The starting antibody Fv has no settled position on its target, an ATP-cone domain-containing protein from the Patescibacteria group. All structures and binding effects here are computed, and none has been tested experimentally.

Target: MYKVEKKDGTLEDFDRGKIINGAARAGASPEEAEKIADAIETWLPTAAKDNVVNSMVIRTKGLEVFRSLNPEAAAKFESYKKPEA

Starting design: VH: DVQLQESGPSLVKPSQTLSLTCSVTGDSIRDFSWSWIRKFPGNRLEYMGFVNFEGESYYNPSLKSRISITRDTSKNQYYLDLNSVTTEDTATYYCANRMLRYWGQGTLVTVSA VL: DIVLTQSPATLSVTPGNSVSLSCRASQSVSDKLHWYQQKSHESPRLLIKYASERESGIPSRFSGSGSGTDFTLSINSVETEDFGMYFCQQSQSHPLTFGGGTKLEIK

The two are predicted to dock like this:
Amino acid sequence: MYKVEKKDGTLEDFDRGKIINGAARAGASPEEAEKIADAIETWLPTAAKDNVVNSMVIRTKGLEVFRSLNPEAAAKFESYKKPEA
Amino acid sequence: DVQLQESGPSLVKPSQTLSLTCSVTGDSIRDFSWSWIRKFPGNRLEYMGFVNFEGESYYNPSLKSRISITRDTSKNQYYLDLNSVTTEDTATYYCANRMLRYWGQGTLVTVSA
Amino acid sequence: DIVLTQSPATLSVTPGNSVSLSCRASQSVSDKLHWYQQKSHESPRLLIKYASERESGIPSRFSGSGSGTDFTLSINSVETEDFGMYFCQQSQSHPLTFGGGTKLEIK
Repeated sequence: MYKVEKKDGTLEDFDRGKIINGAARAGASPEEAEKIADAIETWLPTAAKDNVVNSMVIRTKGLEVFRSLNPEAAAKFESYKKPEA
Repeated sequence: DVQLQESGPSLVKPSQTLSLTCSVTGDSIRDFSWSWIRKFPGNRLEYMGFVNFEGESYYNPSLKSRISITRDTSKNQYYLDLNSVTTEDTATYYCANRMLRYWGQGTLVTVSA
Repeated sequence: DIVLTQSPATLSVTPGNSVSLSCRASQSVSDKLHWYQQKSHESPRLLIKYASERESGIPSRFSGSGSGTDFTLSINSVETEDFGMYFCQQSQSHPLTFGGGTKLEIK
């Protein structure tokens, strides 16, 4: 199970639902939100060390995928303070 | 394979600043968090704090304004500064990753007049 | 700060026998309790993470159990290389804290 390291050092379980909810709030369609979450999950094994990945790297990856799918919603997401998974 | 090595003086006088370096090899420090821990005579361990993957530092409240932990990603090193030391700061100092899985060998620092 | 109380302070055992070491937390740490071994002049070595997960390379004679406030490290059939200090450590809240340790020594 992958863990997400937050800036303050706390570890949380990776939760694809947080990614989906954050994308939806920014205006992503349900299909787009699922694709973003899928891309992050597929990529996690390459980014994690000891099953831990930091929240900044997840956000960067998510935003990259979001921009390719829905630039307008991604811009809203980027201006919006936090969706960190 | 990640390896950590502490370096710095083994003797520091009271009221001075204790400064240590942790050199990390085998991986970049940039995307991870890095800790300092000390072990007092009598086997008591104290977590001192860490510097996170954005260079922000979090400290044990017991050390508050006396402690600074910083990093230099270009040298792959991170640092401990402990100000205004007393003999109670005599301890073996360890660097370690945030998850406390990889540890340096430790360096004994004695605070004595 | 979360206080971790380890007992006994010293545990004398004949090689081949089994032992259990206790760690009690002053408040719940969920499963975020980890066990370390430290031999003389060595750095701490992670044995068990998240109460019961054995670290890679740790012999199967080491096991951990518990959750919340009461945790146990068990060493089945102690070997001569097992003597040394054992510490528990919690990662539920900052600052991270360690127990006072249990010294495992030859009887």

Residues are numbered sequentially along each chain, not by an antibody scheme.

## Variant 1

Problem: With no reliable starting contacts, what's the likely effect of heavy-chain Phe32Asp and Ser33Asp plus light-chain Tyr50Thr?

Solution: Likely a loss in binding. The antibody still finds no clear position, so contacts cannot explain why.

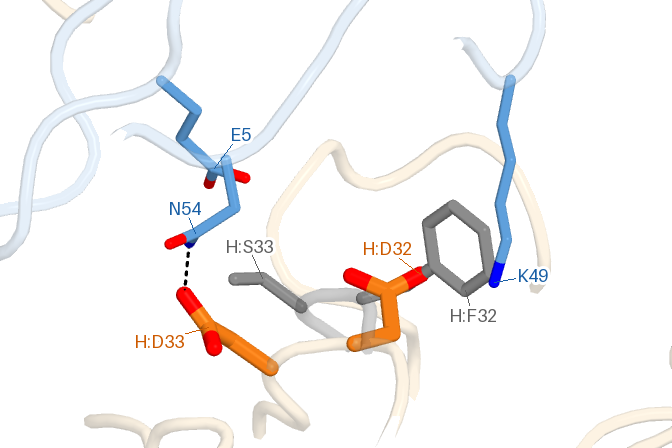
Heavy-chain Phe32Asp and Ser33Asp (old side chains gray, new orange) with target Glu5, Lys49 and Asn54 (blue). Here and below, any dashes link polar atoms that lie close in one sampled model; only those that persist from model to model count as bonds in the text.

## Variant 2

Problem: The starting design instead takes heavy-chain Phe32Thr, Glu54Leu and Arg101Lys plus light-chain His94Ser. Does binding go down?

Solution: No, predicted binding goes up, making this the best design so far. Heavy-chain Leu54 rests against target Lys7 and Met56, heavy-chain Lys101 forms a salt bridge with target Asp50, and heavy-chain Thr32 grazes target Lys49. Light-chain Ser94 makes no lasting contact. Leucine plausibly suits methionine and lysine's hydrocarbon stem, but no mutation is isolated.

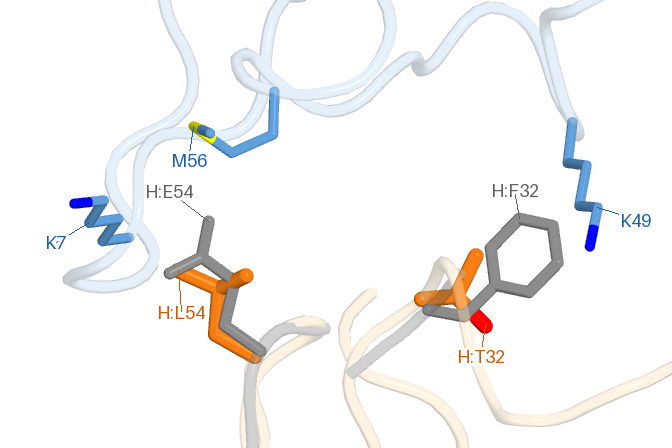
Heavy-chain Glu54Leu and Phe32Thr with target Lys7, Lys49 and Met56.

## Variant 3

Problem: Would heavy-chain Asp31Gln, Phe53Leu and Leu54Ser be a step backward? Asp31's backbone hydrogen-bonds to target Asn54, Phe53 covers target Glu5, Lys6, Lys7, Asn54 and Met56, and Leu54 shares that patch.

Solution: Yes, predicted binding worsens sharply. Placement becomes uncertain, perhaps because nonpolar coverage shrinks.

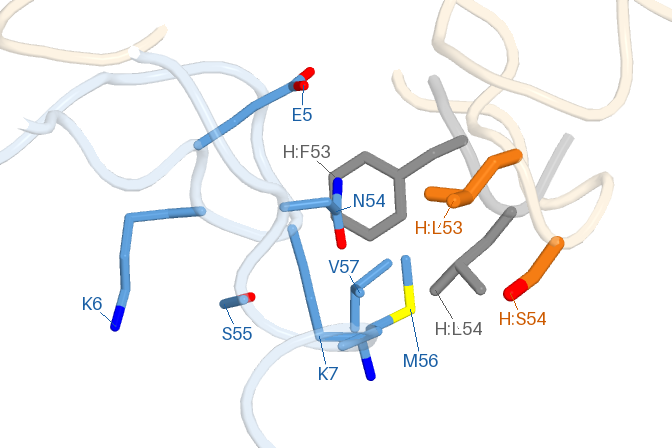
Heavy-chain Phe53Leu and Leu54Ser with target Glu5, Lys7 and Met56.

## Variant 4

Problem: Up, down or flat: how do heavy-chain Tyr58Leu, Arg98Ile and Tyr102Leu plus light-chain Tyr50Val affect binding? Tyr58 hydrogen-bonds to target Lys7's backbone, Arg98 grazes target Glu5 and Gly9, Tyr102 brushes target Asp50, and Tyr50 meets target Lys3.

Solution: Far down, in the prediction, with no dependable pose. These aliphatic replacements lack rings and hydrogen-bonding groups, which may explain it.

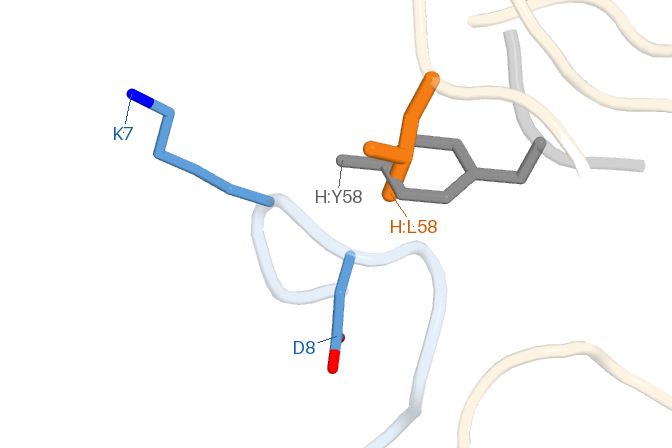
Heavy-chain Tyr58Leu with target Lys7 and Asp8.

## Variant 5

Problem: Explain whether heavy-chain Thr32Phe and Ser33Thr plus light-chain Ser94His gain or lose affinity. Thr32 grazes target Lys49, Ser33 hydrogen-bonds to target Glu5, and Ser94 has no regular partner.

Solution: The variant loses much predicted affinity and its defined position. All three side chains grow, so crowding is possible.

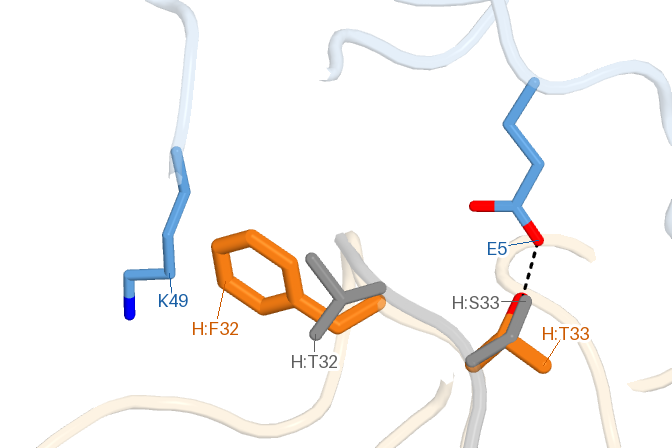
Heavy-chain Thr32Phe and Ser33Thr with target Glu5 and Lys49.

## Variant 6

Problem: What's the likely effect of heavy-chain Phe50Tyr, Asn52Glu and Phe53Leu plus light-chain Tyr50Trp? Phe50 lies against target Asp8 and Gly9, Asn52 hydrogen-bonds to target Lys7's backbone, Phe53 covers the patch around target Met56, and Tyr50 meets target Lys3.

Solution: Likely a large loss in binding. No clear pose remains, possibly from removing Phe53's ring or adding negative charge near target Asp8.

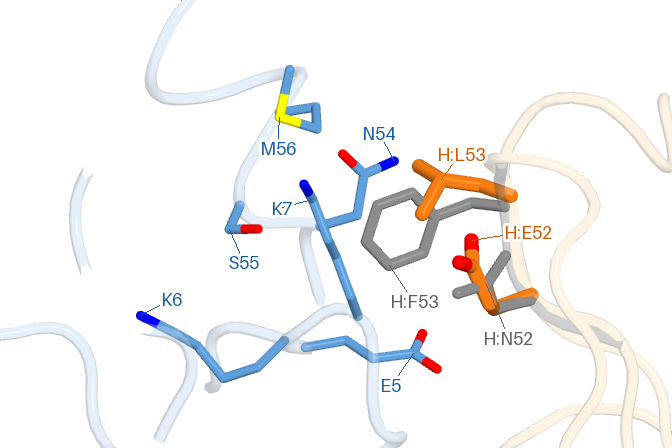
Heavy-chain Phe53Leu and Asn52Glu, overlaid on the earlier pose, with target Glu5, Lys7 and Met56.

## Variant 7

Problem: After heavy-chain Asp27Tyr, Ser28Glu, Ser33Glu and Met99Ile, does binding go down? Asp27 salt-bridges target Lys49, which Ser28 brushes. Ser33 bonds to target Glu5, and Met99 contacts target Leu11 and Val52.

Solution: Yes, predicted binding drops steeply, and placement becomes unreliable. Losing the salt bridge and setting glutamate beside target Glu5 are plausible causes.

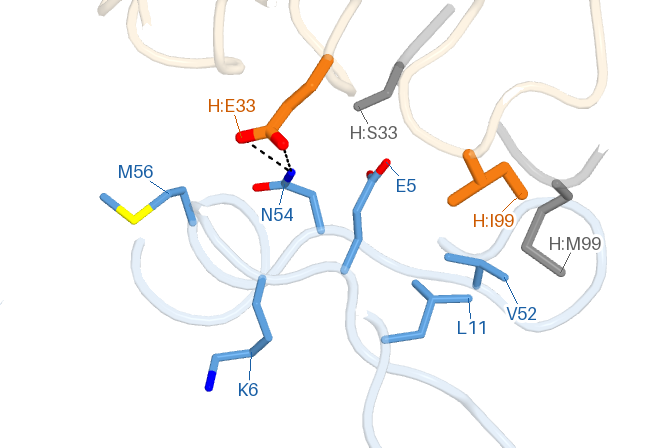
Heavy-chain Met99Ile and Ser33Glu with target Glu5, Leu11 and Val52.

## Variant 8

Problem: Would heavy-chain Lys101Tyr, replacing target Asp50's salt-bridge partner, be a step backward?

Solution: No, the prediction is more like standing still, and lysine stays. Tyrosine touches target Asp50 without the bridge, while heavy-chain Asp31 gains contact with target Val57. The charge seems dispensable.

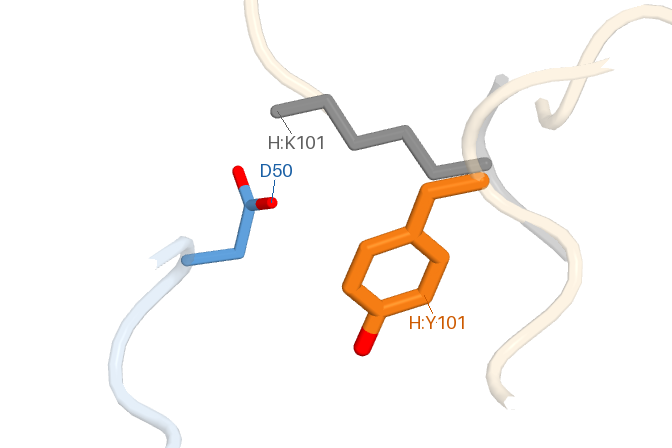
Heavy-chain Lys101Tyr with target Asp50.

## Variant 9

Problem: Is binding up, down or flat with heavy-chain Tyr58Arg, Lys101Arg and Tyr102Leu plus light-chain Lys32Asp? Tyr58 lies along target Lys7 and Asp8, Lys101 and Tyr102 reach target Asp50, and Lys32 has no regular partner.

Solution: Far down, as modelled, with no settled pose. Losing Tyr58's ring may contribute, though the mutations cannot be separated.

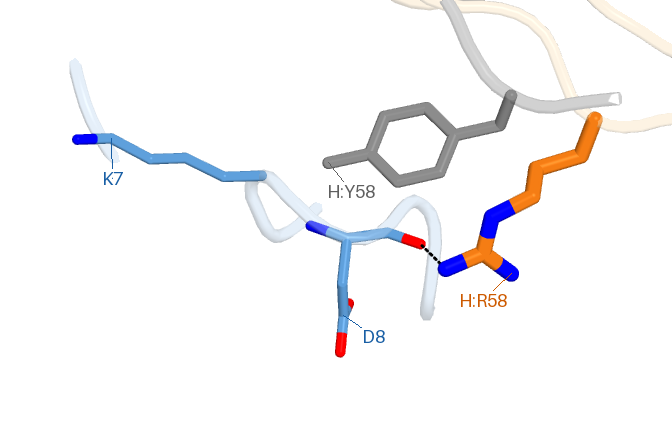
Heavy-chain Tyr58Arg with target Lys7 and Asp8.

## Variant 10

Problem: Explain whether heavy-chain Ser28Thr and Leu54Asn plus light-chain Tyr50Leu gain or lose affinity. Ser28 brushes target Lys49, Leu54 contacts target Lys7 and Met56, and Tyr50 meets target Lys3.

Solution: The variant loses predicted affinity, and its position is unclear. Polar asparagine may suit that patch poorly, or the missing tyrosine may matter.

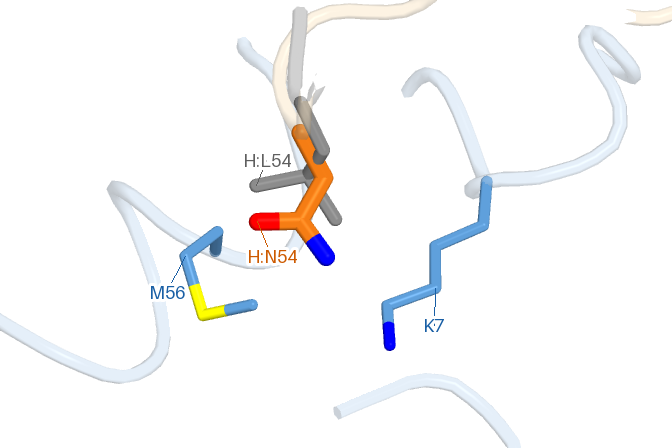
Heavy-chain Leu54Asn with target Lys7 and Met56.

## Variant 11

Problem: What's the likely effect of heavy-chain Ser33Gly, given that serine hydrogen-bonds to target Glu5?

Solution: Likely a gain in binding, and the mutation is kept. Gly33's backbone and heavy-chain Thr32 now both hydrogen-bond to target Glu5, although heavy-chain Lys101 loses packing against target Asp50. Removing the side chain probably lets the loop fit around the carboxylate.

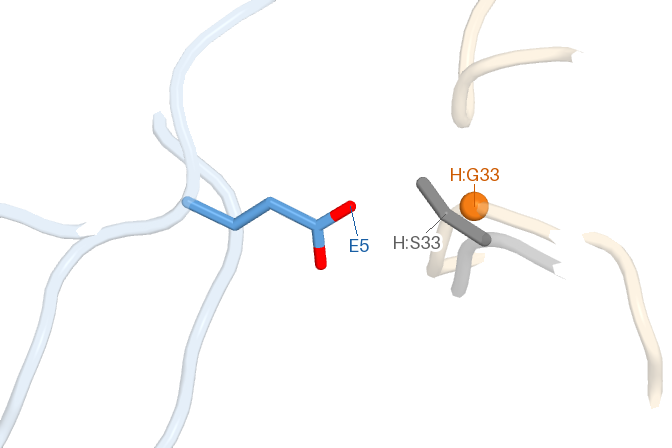
Heavy-chain Ser33Gly with target Glu5.

## Variant 12

Problem: After heavy-chain Asp31Phe, Leu54Arg and Tyr102Phe plus light-chain Tyr50Asn, does binding go down? Asp31 and Tyr102 hydrogen-bond to target Asn54 and Asp50, respectively. Leu54 contacts target Lys7, Met56 and Glu84, and Tyr50 meets target Lys3.

Solution: Yes, predicted binding falls greatly, leaving no trustworthy pose. Arginine may repel target Lys7, and phenylalanine lacks Tyr102's hydroxyl.

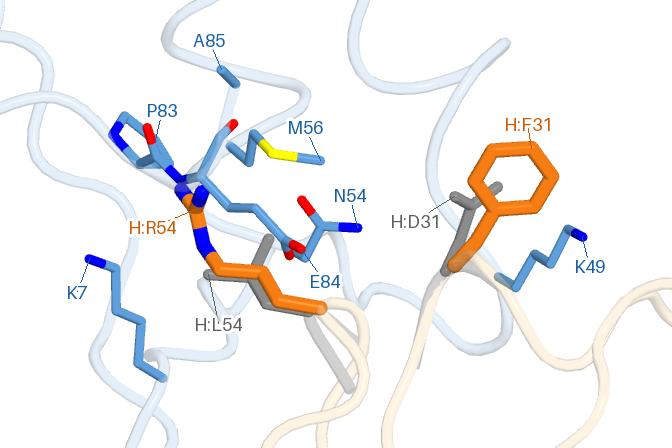
Heavy-chain Leu54Arg and Asp31Phe, overlaid on the earlier pose, with target Lys7, Asn54 and Met56.

## Variant 13

Problem: Would light-chain Pro95Ile, at a position without lasting target contact, be a step backward?

Solution: No, a large predicted step forward, and it is kept. Ile95 also lacks a steady partner, but light-chain Ser94 now hydrogen-bonds to target Asp8's backbone, and heavy-chain Lys101 regains its packing against target Asp50. Replacing rigid proline may let the loop reposition.

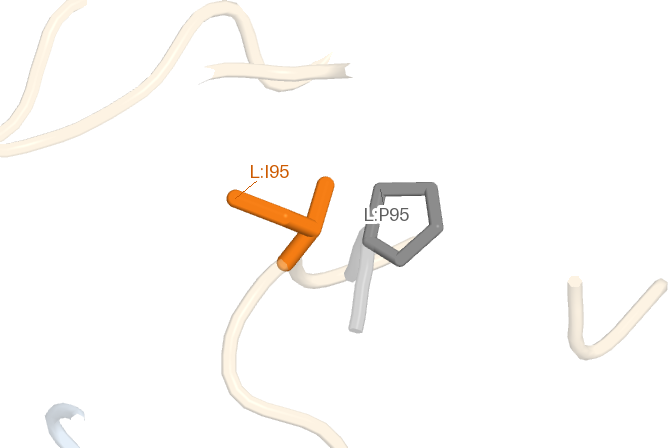
Light-chain Pro95Ile, with no target residue close enough to draw.

## Variant 14

Problem: Up, down or flat: how do heavy-chain Ser28Asp, Leu54Val and Met99Ile affect binding? Ser28 now lacks steady contact, Leu54 meets target Lys7 and Met56, and Met99 rests on target Leu11 and Val52.

Solution: Up, in the prediction, and all three are carried forward. Val54 keeps both partners, Asp28 has none, and Ile99 only skims target Leu11, Asp50 and Val52. The benefit may be indirect: heavy-chain Asp31 gains a salt bridge with target Lys49, and heavy-chain Arg98 settles against target Glu5.

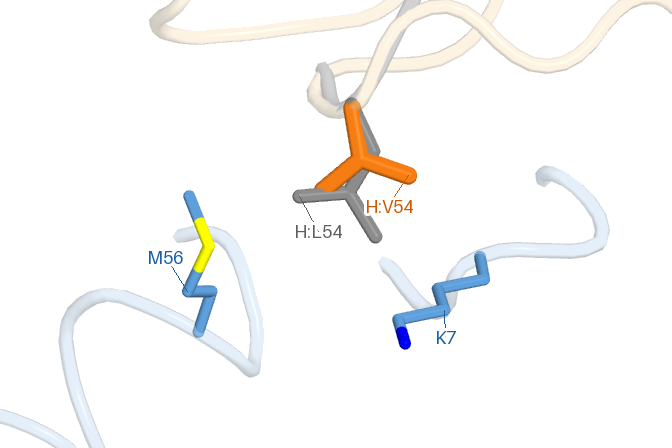
Heavy-chain Leu54Val with target Lys7 and Met56.

## Variant 15

Problem: Explain whether heavy-chain Asp28Ser, reverting a residue without steady contact, gains or loses affinity against the best design so far.

Solution: Neither; predicted affinity is conserved, and Asp28 stays. Ser28 remains unengaged, while target Lys49 trades its bridge with heavy-chain Asp31 for packing with heavy-chain Asp27. The preceding gain therefore probably came from heavy-chain Val54, Ile99 or both.

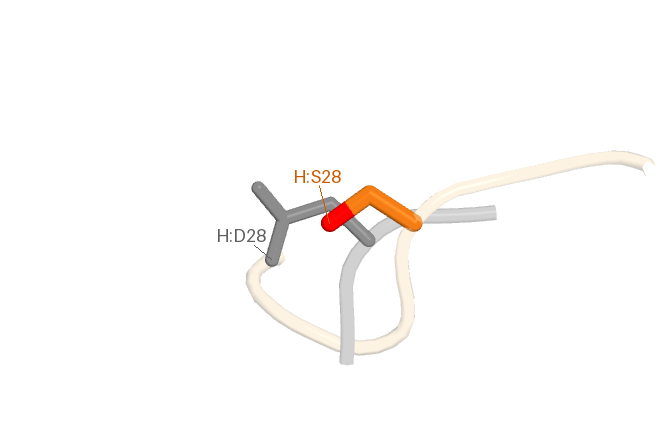
Heavy-chain Asp28Ser, with no target residue close enough to draw.

## Variant 16

Problem: What's the likely effect of heavy-chain Phe53Arg, where the ring covers target Glu5, Lys6, Lys7, Asn54 and Met56?

Solution: Likely a large loss in binding. This mutation alone unsettles the pose, suggesting that a flexible cation beside two lysines cannot replace the ring's broad packing.

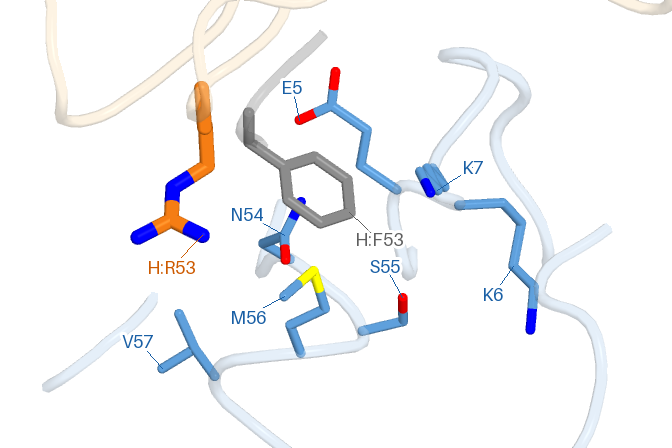
Heavy-chain Phe53Arg with target Glu5, Lys6, Lys7, Asn54 and Met56.

## Variant 17

Problem: After light-chain Ser94Phe, replacing a hydrogen-bond partner of target Asp8's backbone, does binding go down?

Solution: Yes, predicted binding goes far down. Phenylalanine merely brushes target Asp8, and the lost bond or added bulk apparently outweighs heavy-chain Ile99's firmer contact with target Leu11.

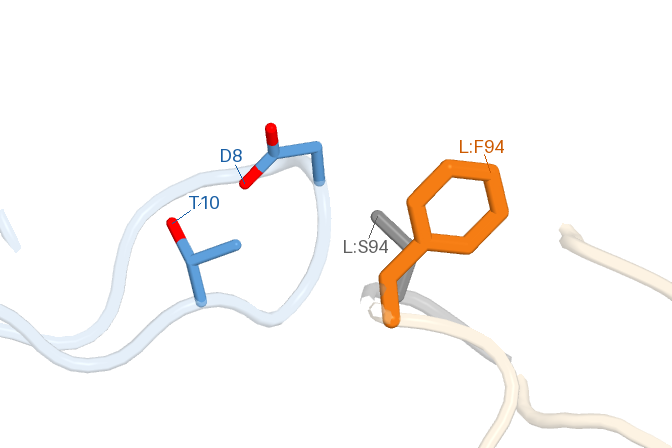
Light-chain Ser94Phe with target Asp8 and Thr10.

## What the target wants

The best design overall is variant 14, predicted to bind far better than the start. It carries heavy-chain Ser28Asp, Phe32Thr, Ser33Gly, Glu54Val, Met99Ile and Arg101Lys, plus light-chain His94Ser and Pro95Ile.

Final design: VH: DVQLQESGPSLVKPSQTLSLTCSVTGDDIRDTGWSWIRKFPGNRLEYMGFVNFVGESYYNPSLKSRISITRDTSKNQYYLDLNSVTTEDTATYYCANRILKYWGQGTLVTVSA VL: DIVLTQSPATLSVTPGNSVSLSCRASQSVSDKLHWYQQKSHESPRLLIKYASERESGIPSRFSGSGSGTDFTLSINSVETEDFGMYFCQQSQSSILTFGGGTKLEIK

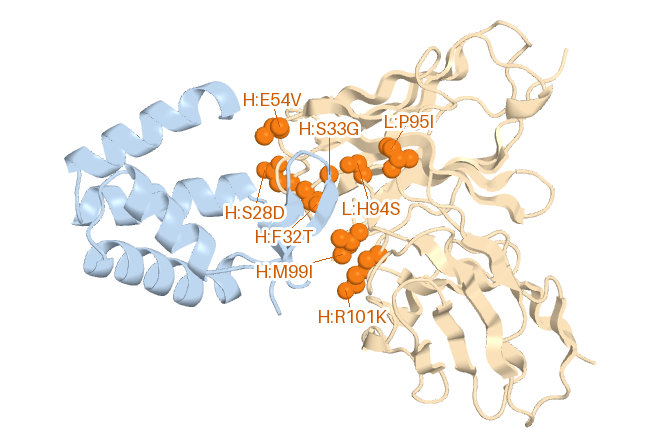
The final complex, with the target pale blue, the binder pale orange and mutated side chains as orange spheres.

The predictions favor aromatic heavy-chain Phe53 and an aliphatic neighbor at 54 over target Lys7 and Met56. Around them, they favor hydrogen bonds to the backbone of the target's Lys7–Gly9 loop, from heavy-chain Asn52, Tyr58 and Arg98 and from light-chain Ser94, with isoleucine rather than proline following it. Target Glu5 is best met by small heavy-chain Thr32 and Gly33.

Heavy-chain Asp27 and Asp31 pair with target Lys49, and heavy-chain Lys101 and Tyr102 with target Asp50, though the Asp31 and Lys101 salt bridges appear replaceable.

The predictions argue against arginine at heavy-chain 53 and phenylalanine at light-chain 94. Less firmly, because those mutations came in groups, they disfavor polar residues at heavy-chain 54, larger or acidic ones at heavy-chain 33, and replacing heavy-chain Tyr58, heavy-chain Tyr102 or light-chain Tyr50.